# A helical minibinder against a response regulator domain

The starting design was a 67-residue minibinder that laid two helices against its target, a response regulatory domain-containing protein.

Target sequence: MRILVVDDDPLAGELVGAVLEDAGHDIVLAGNAMEALDALEAPDGKIPDLIISDMHMPVVSGIDLFRTLRDQNLDIPFLLLTGDDPAGLWAEEPRLTGCLMKDAALEDVLPQAVADLPNR

Starting binder sequence: PSKVERAIMQLAAKMMENLMERAEEIKEMGSAGGNYERKRRQLKEDIEYFKDYMRKLGERLERKANQ

Here is the predicted structure of the unmutated complex.
Amino acid sequence: MRILVVDDDPLAGELVGAVLEDAGHDIVLAGNAMEALDALEAPDGKIPDLIISDMHMPVVSGIDLFRTLRDQNLDIPFLLLTGDDPAGLWAEEPRLTGCLMKDAALEDVLPQAVADLPNR
Amino acid sequence: PSKVERAIMQLAAKMMENLMERAEEIKEMGSAGGNYERKRRQLKEDIEYFKDYMRKLGERLERKANQ
């Protein structure tokens, strides 16, 4: 899959990206929500199959990014990562493809969570 | 405009709203709070980031729309 990883912490983004590259995915990194949207206008016409975004980013949160995409009928699957209450966030926005805890187990959980998503 | 271009414009509007709300909150708070100066500095940095992004966005849109 081509996966867009959005995180304002470059080390966290690179770690998530490396885990998923090791699982055989192609990774594009973005440091904020605006860079993420810029990546969707790829000049080679290759749009990501999945977006994985951190919740906490300056000015525009991951959930703001998600809602913006859906408001414009961009239906790319979207996983939200948070260090705080993923069940509560998912209850607030049930249209998310998923919401995962950003903790020490993420590296072990994320490849399988991505593999379990519907392909399409 | 494409769906992505519309999303970009919508997100830029959300960023503007965030910055304006924070500016108003800081103005109403005044210099009373211990975190006042940090909030002003962070807001200034975020405004500069936003202005640079909007300049780049405007140049891209102008190139596409220019006849």

The binder's first helix made most of the contacts, running from target Asn73 and Leu74, past Leu37 and Thr68, to a target loop carrying Val59 and Val60. The second helix reached target Val59, Met34 and an acidic edge formed by Asp38 and Glu41.

All complexes described here were modelled, so the binding outcomes are predictions rather than measurements. Each variant carried one substitution and was compared with the template, meaning the best design up to that point.

## The central patch and its rim

Swapping in Tyr53→Arg left the predicted binding about as good as before. On the second helix, the tyrosine had rested against target Met34 and hydrogen-bonded to Asp38. Arginine kept the methionine contact and formed a salt bridge with target Glu35, so one polar interaction may simply have replaced another. The starting design remained the template.

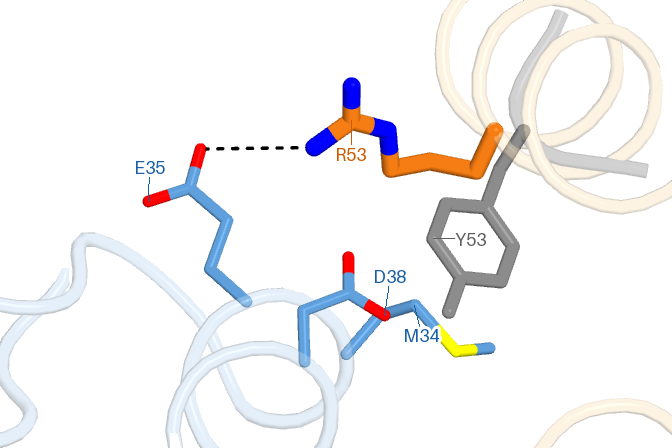
Tyr53→Arg beside target Met34, Glu35 and Asp38, with the old side chain gray, the new one orange and target residues blue. Throughout, dashed lines are the polar contacts of just the one model drawn; the text goes by what most predictions agree on, which may be fewer bonds.

Judged against the template, Asn18→Met conferred no clear change in predicted binding. The asparagine, on the first helix, had lain against target Val59, which methionine only grazed. Binder Leu11, Lys14 and Leu19 picked up contacts nearby, but these brought no net advantage.

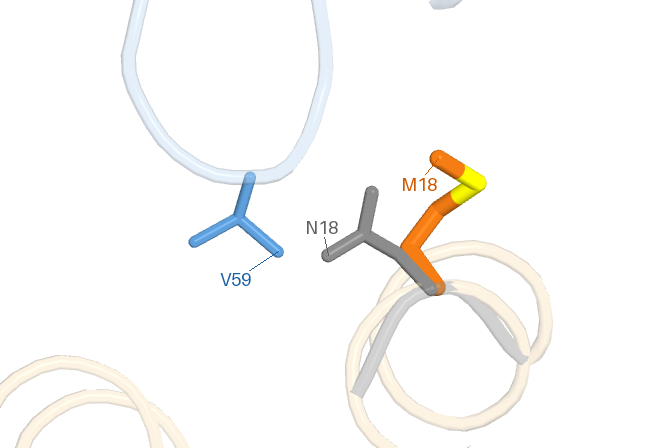
Asn18→Met shown with target Val59.

The Leu11→Arg variant's predicted affinity sank far below the template's. Leucine had sat in the middle of the interface among target Ala33, Met34, Leu37, Val60 and Thr68, and with arginine the binder could not be placed reliably. Burying a charge among mostly nonpolar side chains strips away its water with little in return, which is the likely cause.

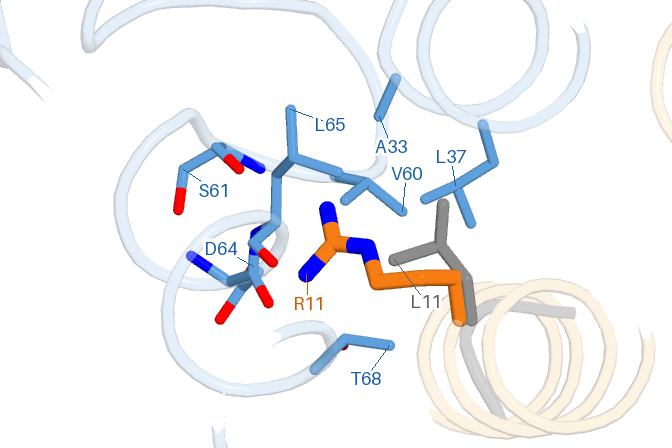
Leu11→Arg laid onto the template's pose, with target Ala33, Leu37, Val60, Asp64, Leu65 and Thr68.

Relative to the template, Asn18→Trp weakened the modelled association. The asparagine had contacted target Val59, but the variant gave no dependable arrangement to inspect. Since flexible methionine had been tolerated here, the large, rigid indole ring may have been hard to fit beside the target loop.

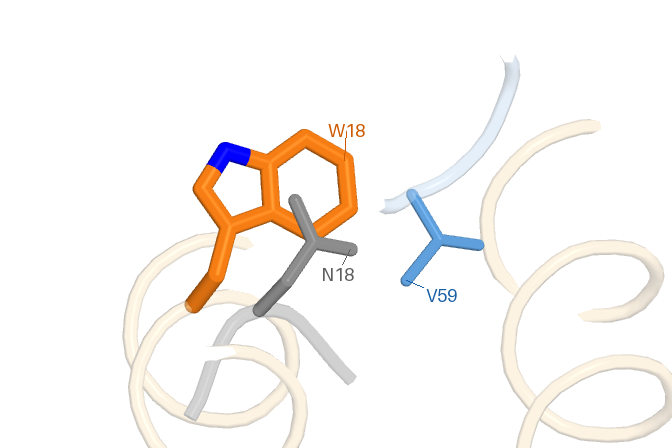
Asn18→Trp shown with target Val59.

Grafting Lys14→Leu onto the template left its predicted grip essentially unchanged. Both side chains only brushed target Asp64 and Thr68 from the first helix, although binder Tyr49 gained a contact with target Asn32. Apparently the lysine's charge had contributed little, and leucine found little surface to cover.

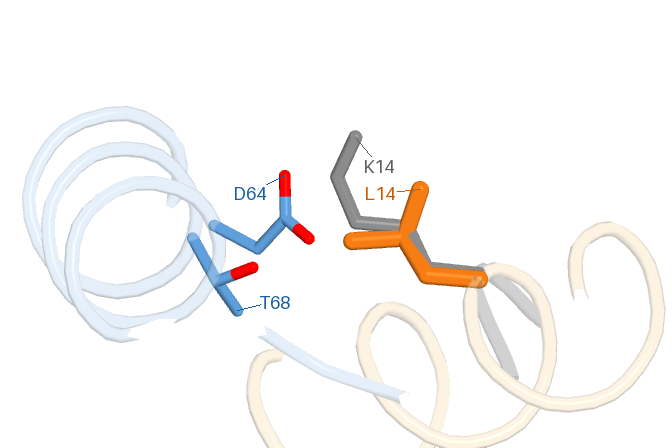
Lys14→Leu near target Asp64 and Thr68.

The Gln10→Leu variant was predicted to bind less strongly. Glutamine, on the first helix, had rested against target Thr68 and Asp71 and hydrogen-bonded to Asp71 and Gln72. Leucine kept only the Thr68 contact. Its side chain can neither donate nor accept a hydrogen bond, which probably made it a poor partner for this polar rim.

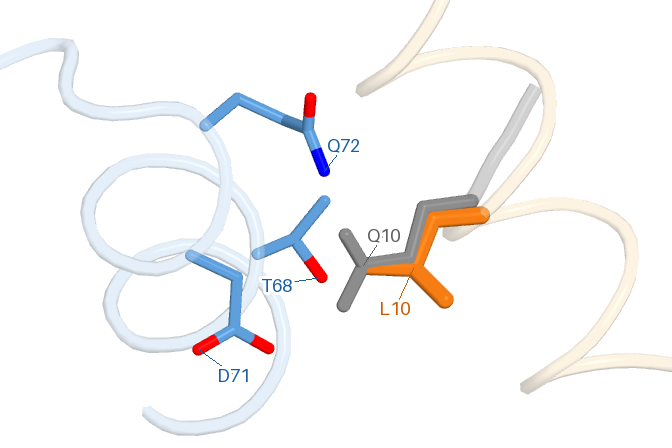
Gln10→Leu with target Thr68, Asp71 and Gln72.

## The second helix

Swapping in Tyr49→Ile gave a roughly equivalent binder in the prediction. The tyrosine had only skimmed target Asn32 and Met34, and isoleucine made no lasting contact, so there was probably little to lose. Elsewhere, binder Lys14 met target Asp64 and binder Leu19 met target Val59.

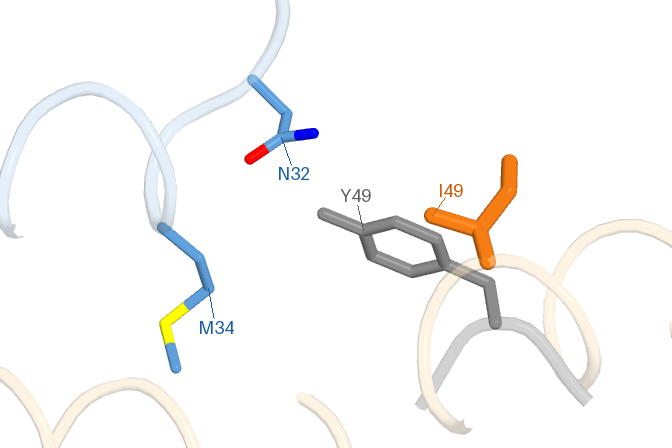
Tyr49→Ile near target Asn32 and Met34.

Judged against the template, Lys64→His made no appreciable difference to computed binding. This position lay near the binder's C-terminus, and neither side chain engaged the target consistently, which may explain why charge and shape mattered so little.

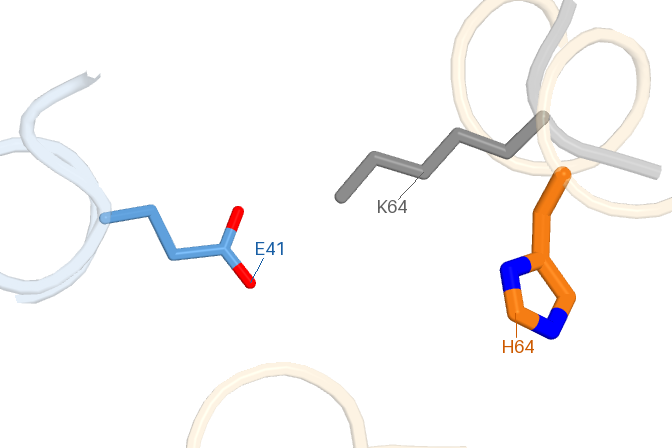
Binder Lys64→His shown with target Glu41.

The Arg60→Gln variant's predicted affinity stayed about level with the template's. Arginine had formed salt bridges with target Asp38 and Glu41, whereas glutamine held no stable contact, and binder Tyr49 gained one with target Asn32. Salt bridges at the edge of an interface compete with water, and these may have been worth little.

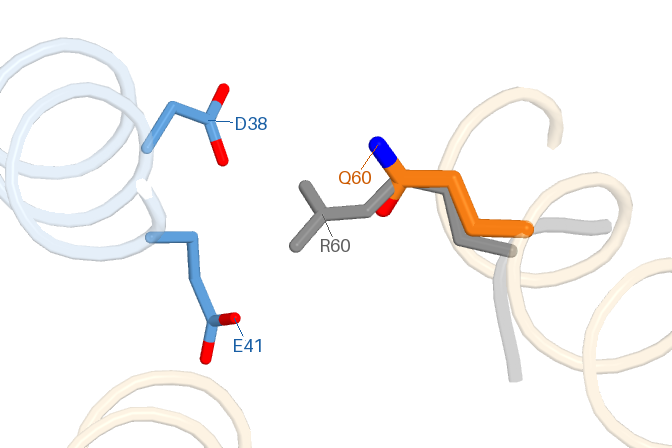
Arg60→Gln with target Asp38 and Glu41.

Relative to the template, Lys56→Gln strengthened the predicted association. Lysine had found no regular partner, but glutamine settled against target Met34. The first helix's contacts also changed: binder Val4 traded target Leu74 for Leu37, binder Ile8 and Leu19 gained target Met34 and Val59 respectively, and binder Ala7 and Leu11 lost target Leu37 and Ala33. A neutral side chain may have suited the methionine better than a charged one. This variant became the template.

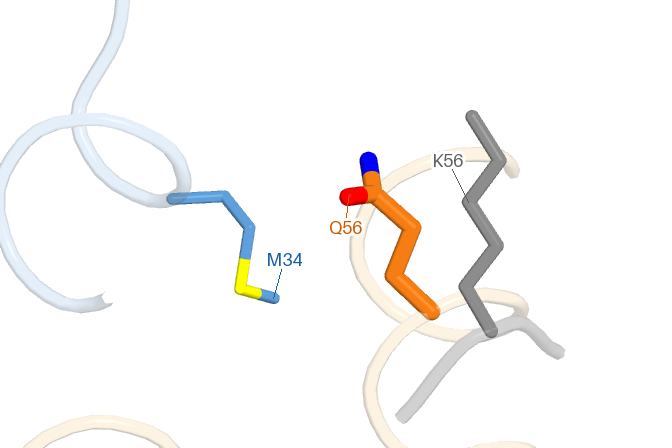
Lys56→Gln beside target Met34.

## Along the binding face

Grafting Leu19→Arg onto the new template greatly loosened its predicted grip. The leucine, on the first helix, had leaned on target Val59, and with arginine no trustworthy complex emerged. A valine side chain offers nothing to balance a charge, so the loss of a nonpolar contact is a plausible cause, although packing within the binder could also have suffered.

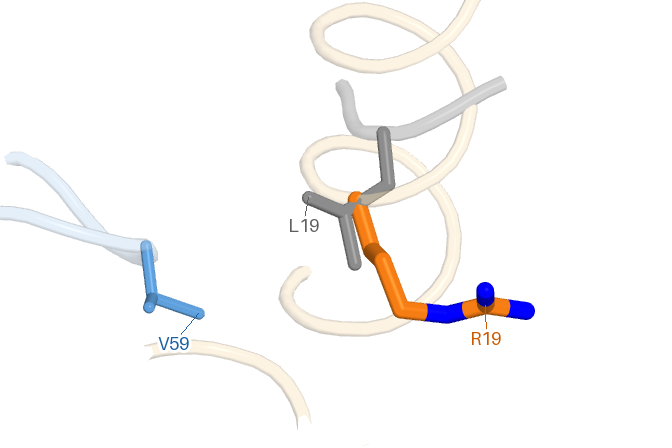
Leu19→Arg shown with target Val59.

The Ile8→Tyr variant was expected to bind less strongly. Like isoleucine, tyrosine contacted target Met34 and Leu37, and it added hydrogen bonds to the side chain and backbone of Asp38. Binder Ala7 regained target Leu37, but binder Tyr49 lost a hydrogen bond to the backbone of target Ala33 and a contact with Pro58. The larger ring on the first helix may have disturbed the seating of the second, outweighing the new bonds.

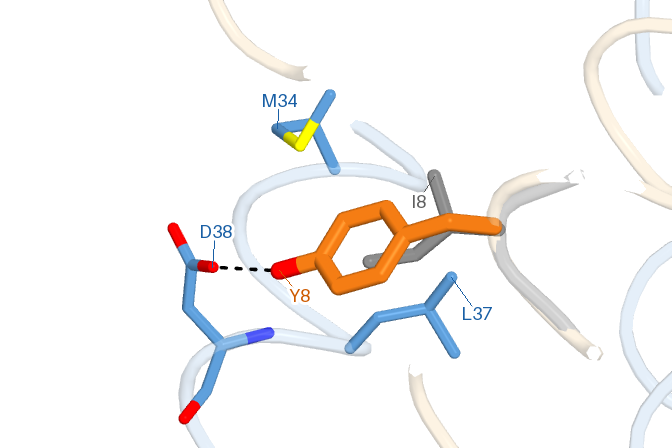
Ile8→Tyr with target Met34, Leu37 and Asp38.

Swapping in Tyr53→Phe left predicted binding much as it was. In this template both rings lay against target Ala33 and Met34, suggesting that the hydroxyl was dispensable. Arginine had also preserved the Met34 contact earlier, with a similar result. Tyrosine was retained.

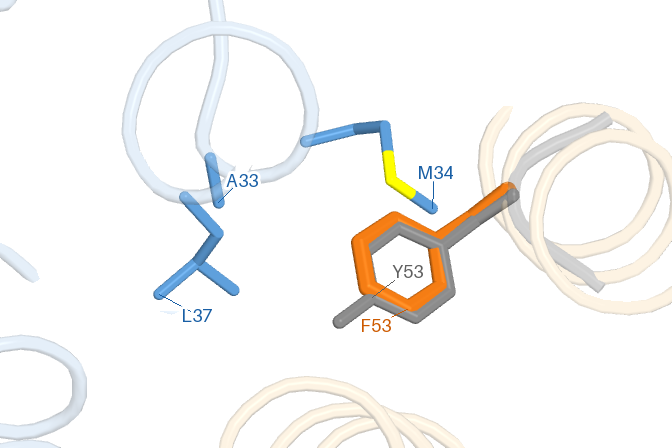
Tyr53→Phe with target Ala33, Met34 and Leu37.

Judged against the template, Ala7→Lys diminished the computed binding. Alanine had sat against target Gln72, whereas lysine hydrogen-bonded to Thr68 and the whole binder shifted. Binder Ser2 lost its hydrogen bond to target Glu41, and binder Lys3 let go of target Asn73, while binder Val4 and Leu11 found new partners. The long side chain probably could not fit the original arrangement.

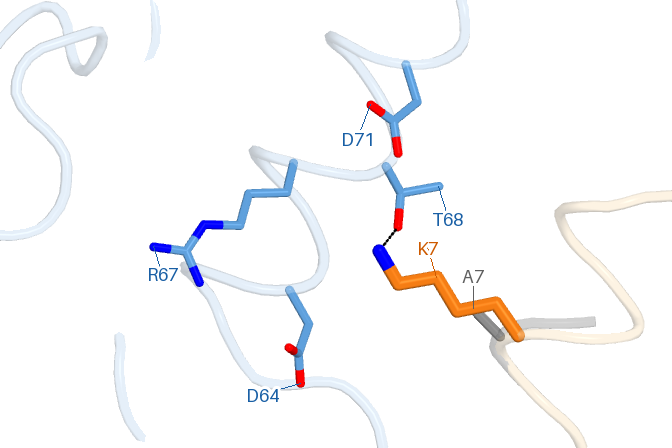
Ala7→Lys with the old binder laid onto the new pose, near target Asp64, Arg67, Thr68 and Asp71.

The Leu11→Arg variant, now made on the Gln56 template, again fell far behind in predicted affinity. Here leucine had nestled among target Val60, Asp64, Leu65 and Thr68, and arginine once more yielded no reliable placement. Having an aspartate nearby was apparently not enough to make a charge acceptable in this pocket.

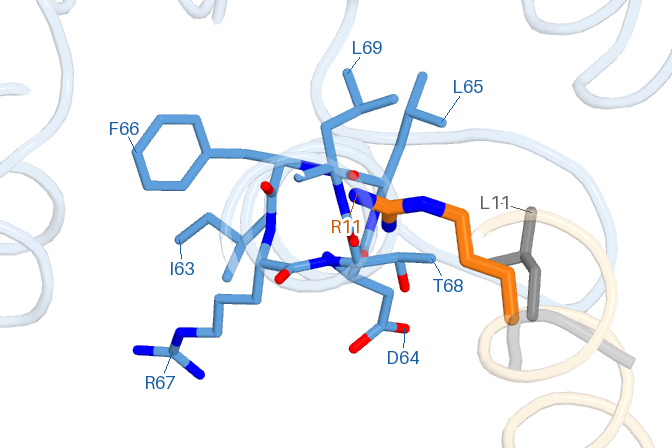
Leu11→Arg laid onto the template's pose, with target residues Ile63 through Leu69.

Relative to the Gln56 template, Lys14→Leu did not noticeably alter the modelled association. Either side chain made only glancing contact with target Val60, Asp64 and Thr68. Binder Tyr49 lost its hydrogen bond to the backbone of target Ala33 without evident cost, suggesting that this bond alone did not explain the Ile8→Tyr result.

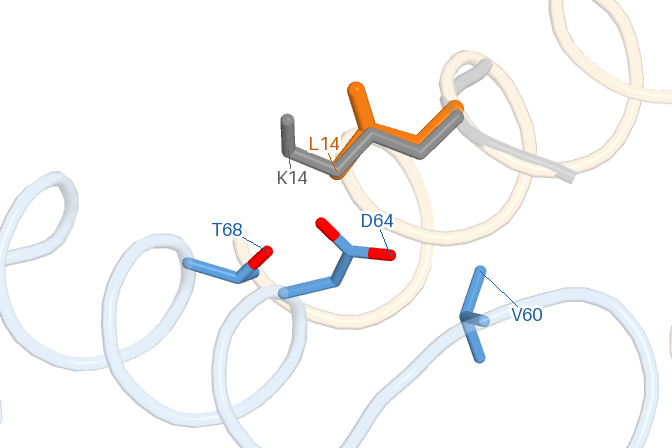
Lys14→Leu near target Val60, Asp64 and Thr68.

## The polar margins

Grafting Arg60→Leu onto the template improved its predicted grip. The salt bridges to target Asp38 and Glu41 disappeared, leucine made no persistent target contact, and binder Arg6 lost a hydrogen bond to target Gln72. The contacts therefore do not explain the gain. Glutamine had removed the same bridges without benefit, though on the earlier template. Leu60 was carried forward with Gln56.

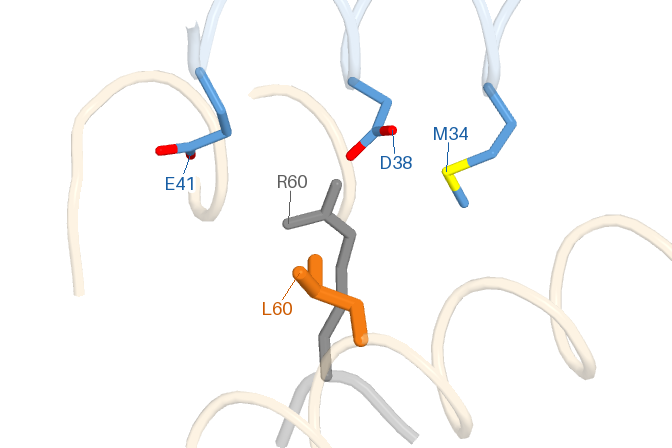
Arg60→Leu with target Met34, Asp38 and Glu41.

The Ala7→Glu variant was predicted to bind far less strongly. Alanine had fitted against target Gln72, and with glutamate the binder's position became uncertain. Since side chains of both charges fared poorly here, limited room or the cost of burying a charge was a likelier cause than the sign of the charge alone.

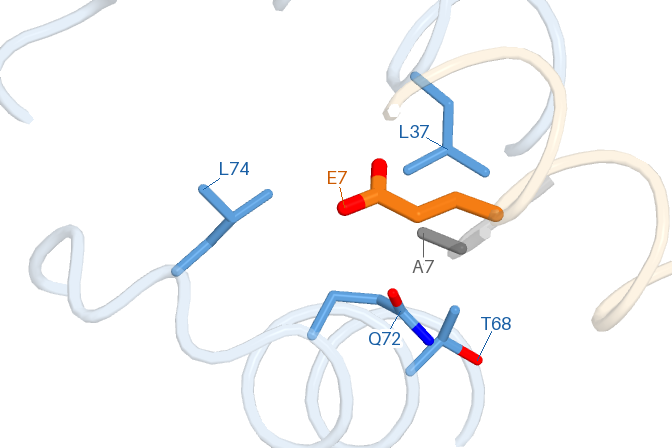
Ala7→Glu with target Leu37, Thr68, Gln72 and Leu74.

Swapping in Asn18→Lys produced a stronger predicted binder. Asparagine had touched target Val59 and hydrogen-bonded to its backbone, while lysine instead formed a salt bridge with target Asp64. Binder Arg22 gained a hydrogen bond to the Val59 backbone, and binder Glu5 no longer sat close to the like charge of target Glu41. Lysine's combination of reach and positive charge, which neither methionine nor tryptophan offered, plausibly made the difference. The substitution was kept.

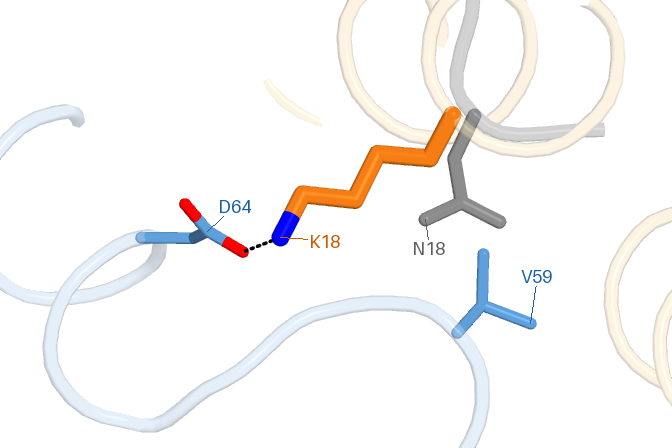
Asn18→Lys with target Val59 and Asp64.

## The interface as a whole

The best design carried Asn18→Lys + Lys56→Gln + Arg60→Leu. It was predicted to bind far better than the start, and its interface was modelled with confidence.

Final binder sequence: PSKVERAIMQLAAKMMEKLMERAEEIKEMGSAGGNYERKRRQLKEDIEYFKDYMRQLGELLERKANQ

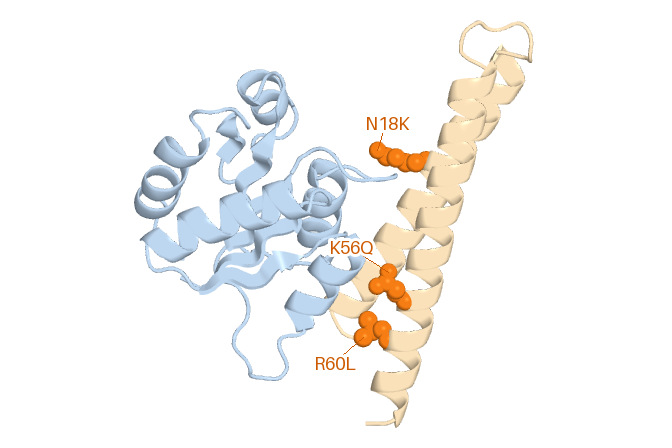
The final complex, with the target pale blue, the binder pale orange and the side chains that differ from the start as orange spheres.

The predictions favored a nonpolar stripe along the binder's first helix. Leu11 lay at its center, among target Leu37, Val60, Leu65 and Thr68. Binder Ile8 covered target Met34 and Leu37, and binder Leu19 covered target Val59. Binder Val4 and Met15 extended the stripe, although neither was varied.

Around it, the predictions favored a small residue at binder position 7, a hydrogen-bonding glutamine at 10 for target Asp71 and Gln72, and a flexible, positive side chain at 18 for target Asp64. On the second helix they preferred glutamine at 56, beside target Met34, and leucine at 60. Binder positions 14, 49, 53 and 64 tolerated the substitutions tried.

By the same predictions, the things to avoid were long charged side chains at binder positions 7, 11 and 19, bulky aromatic rings at 8 and 18, and the loss of hydrogen bonding at 10.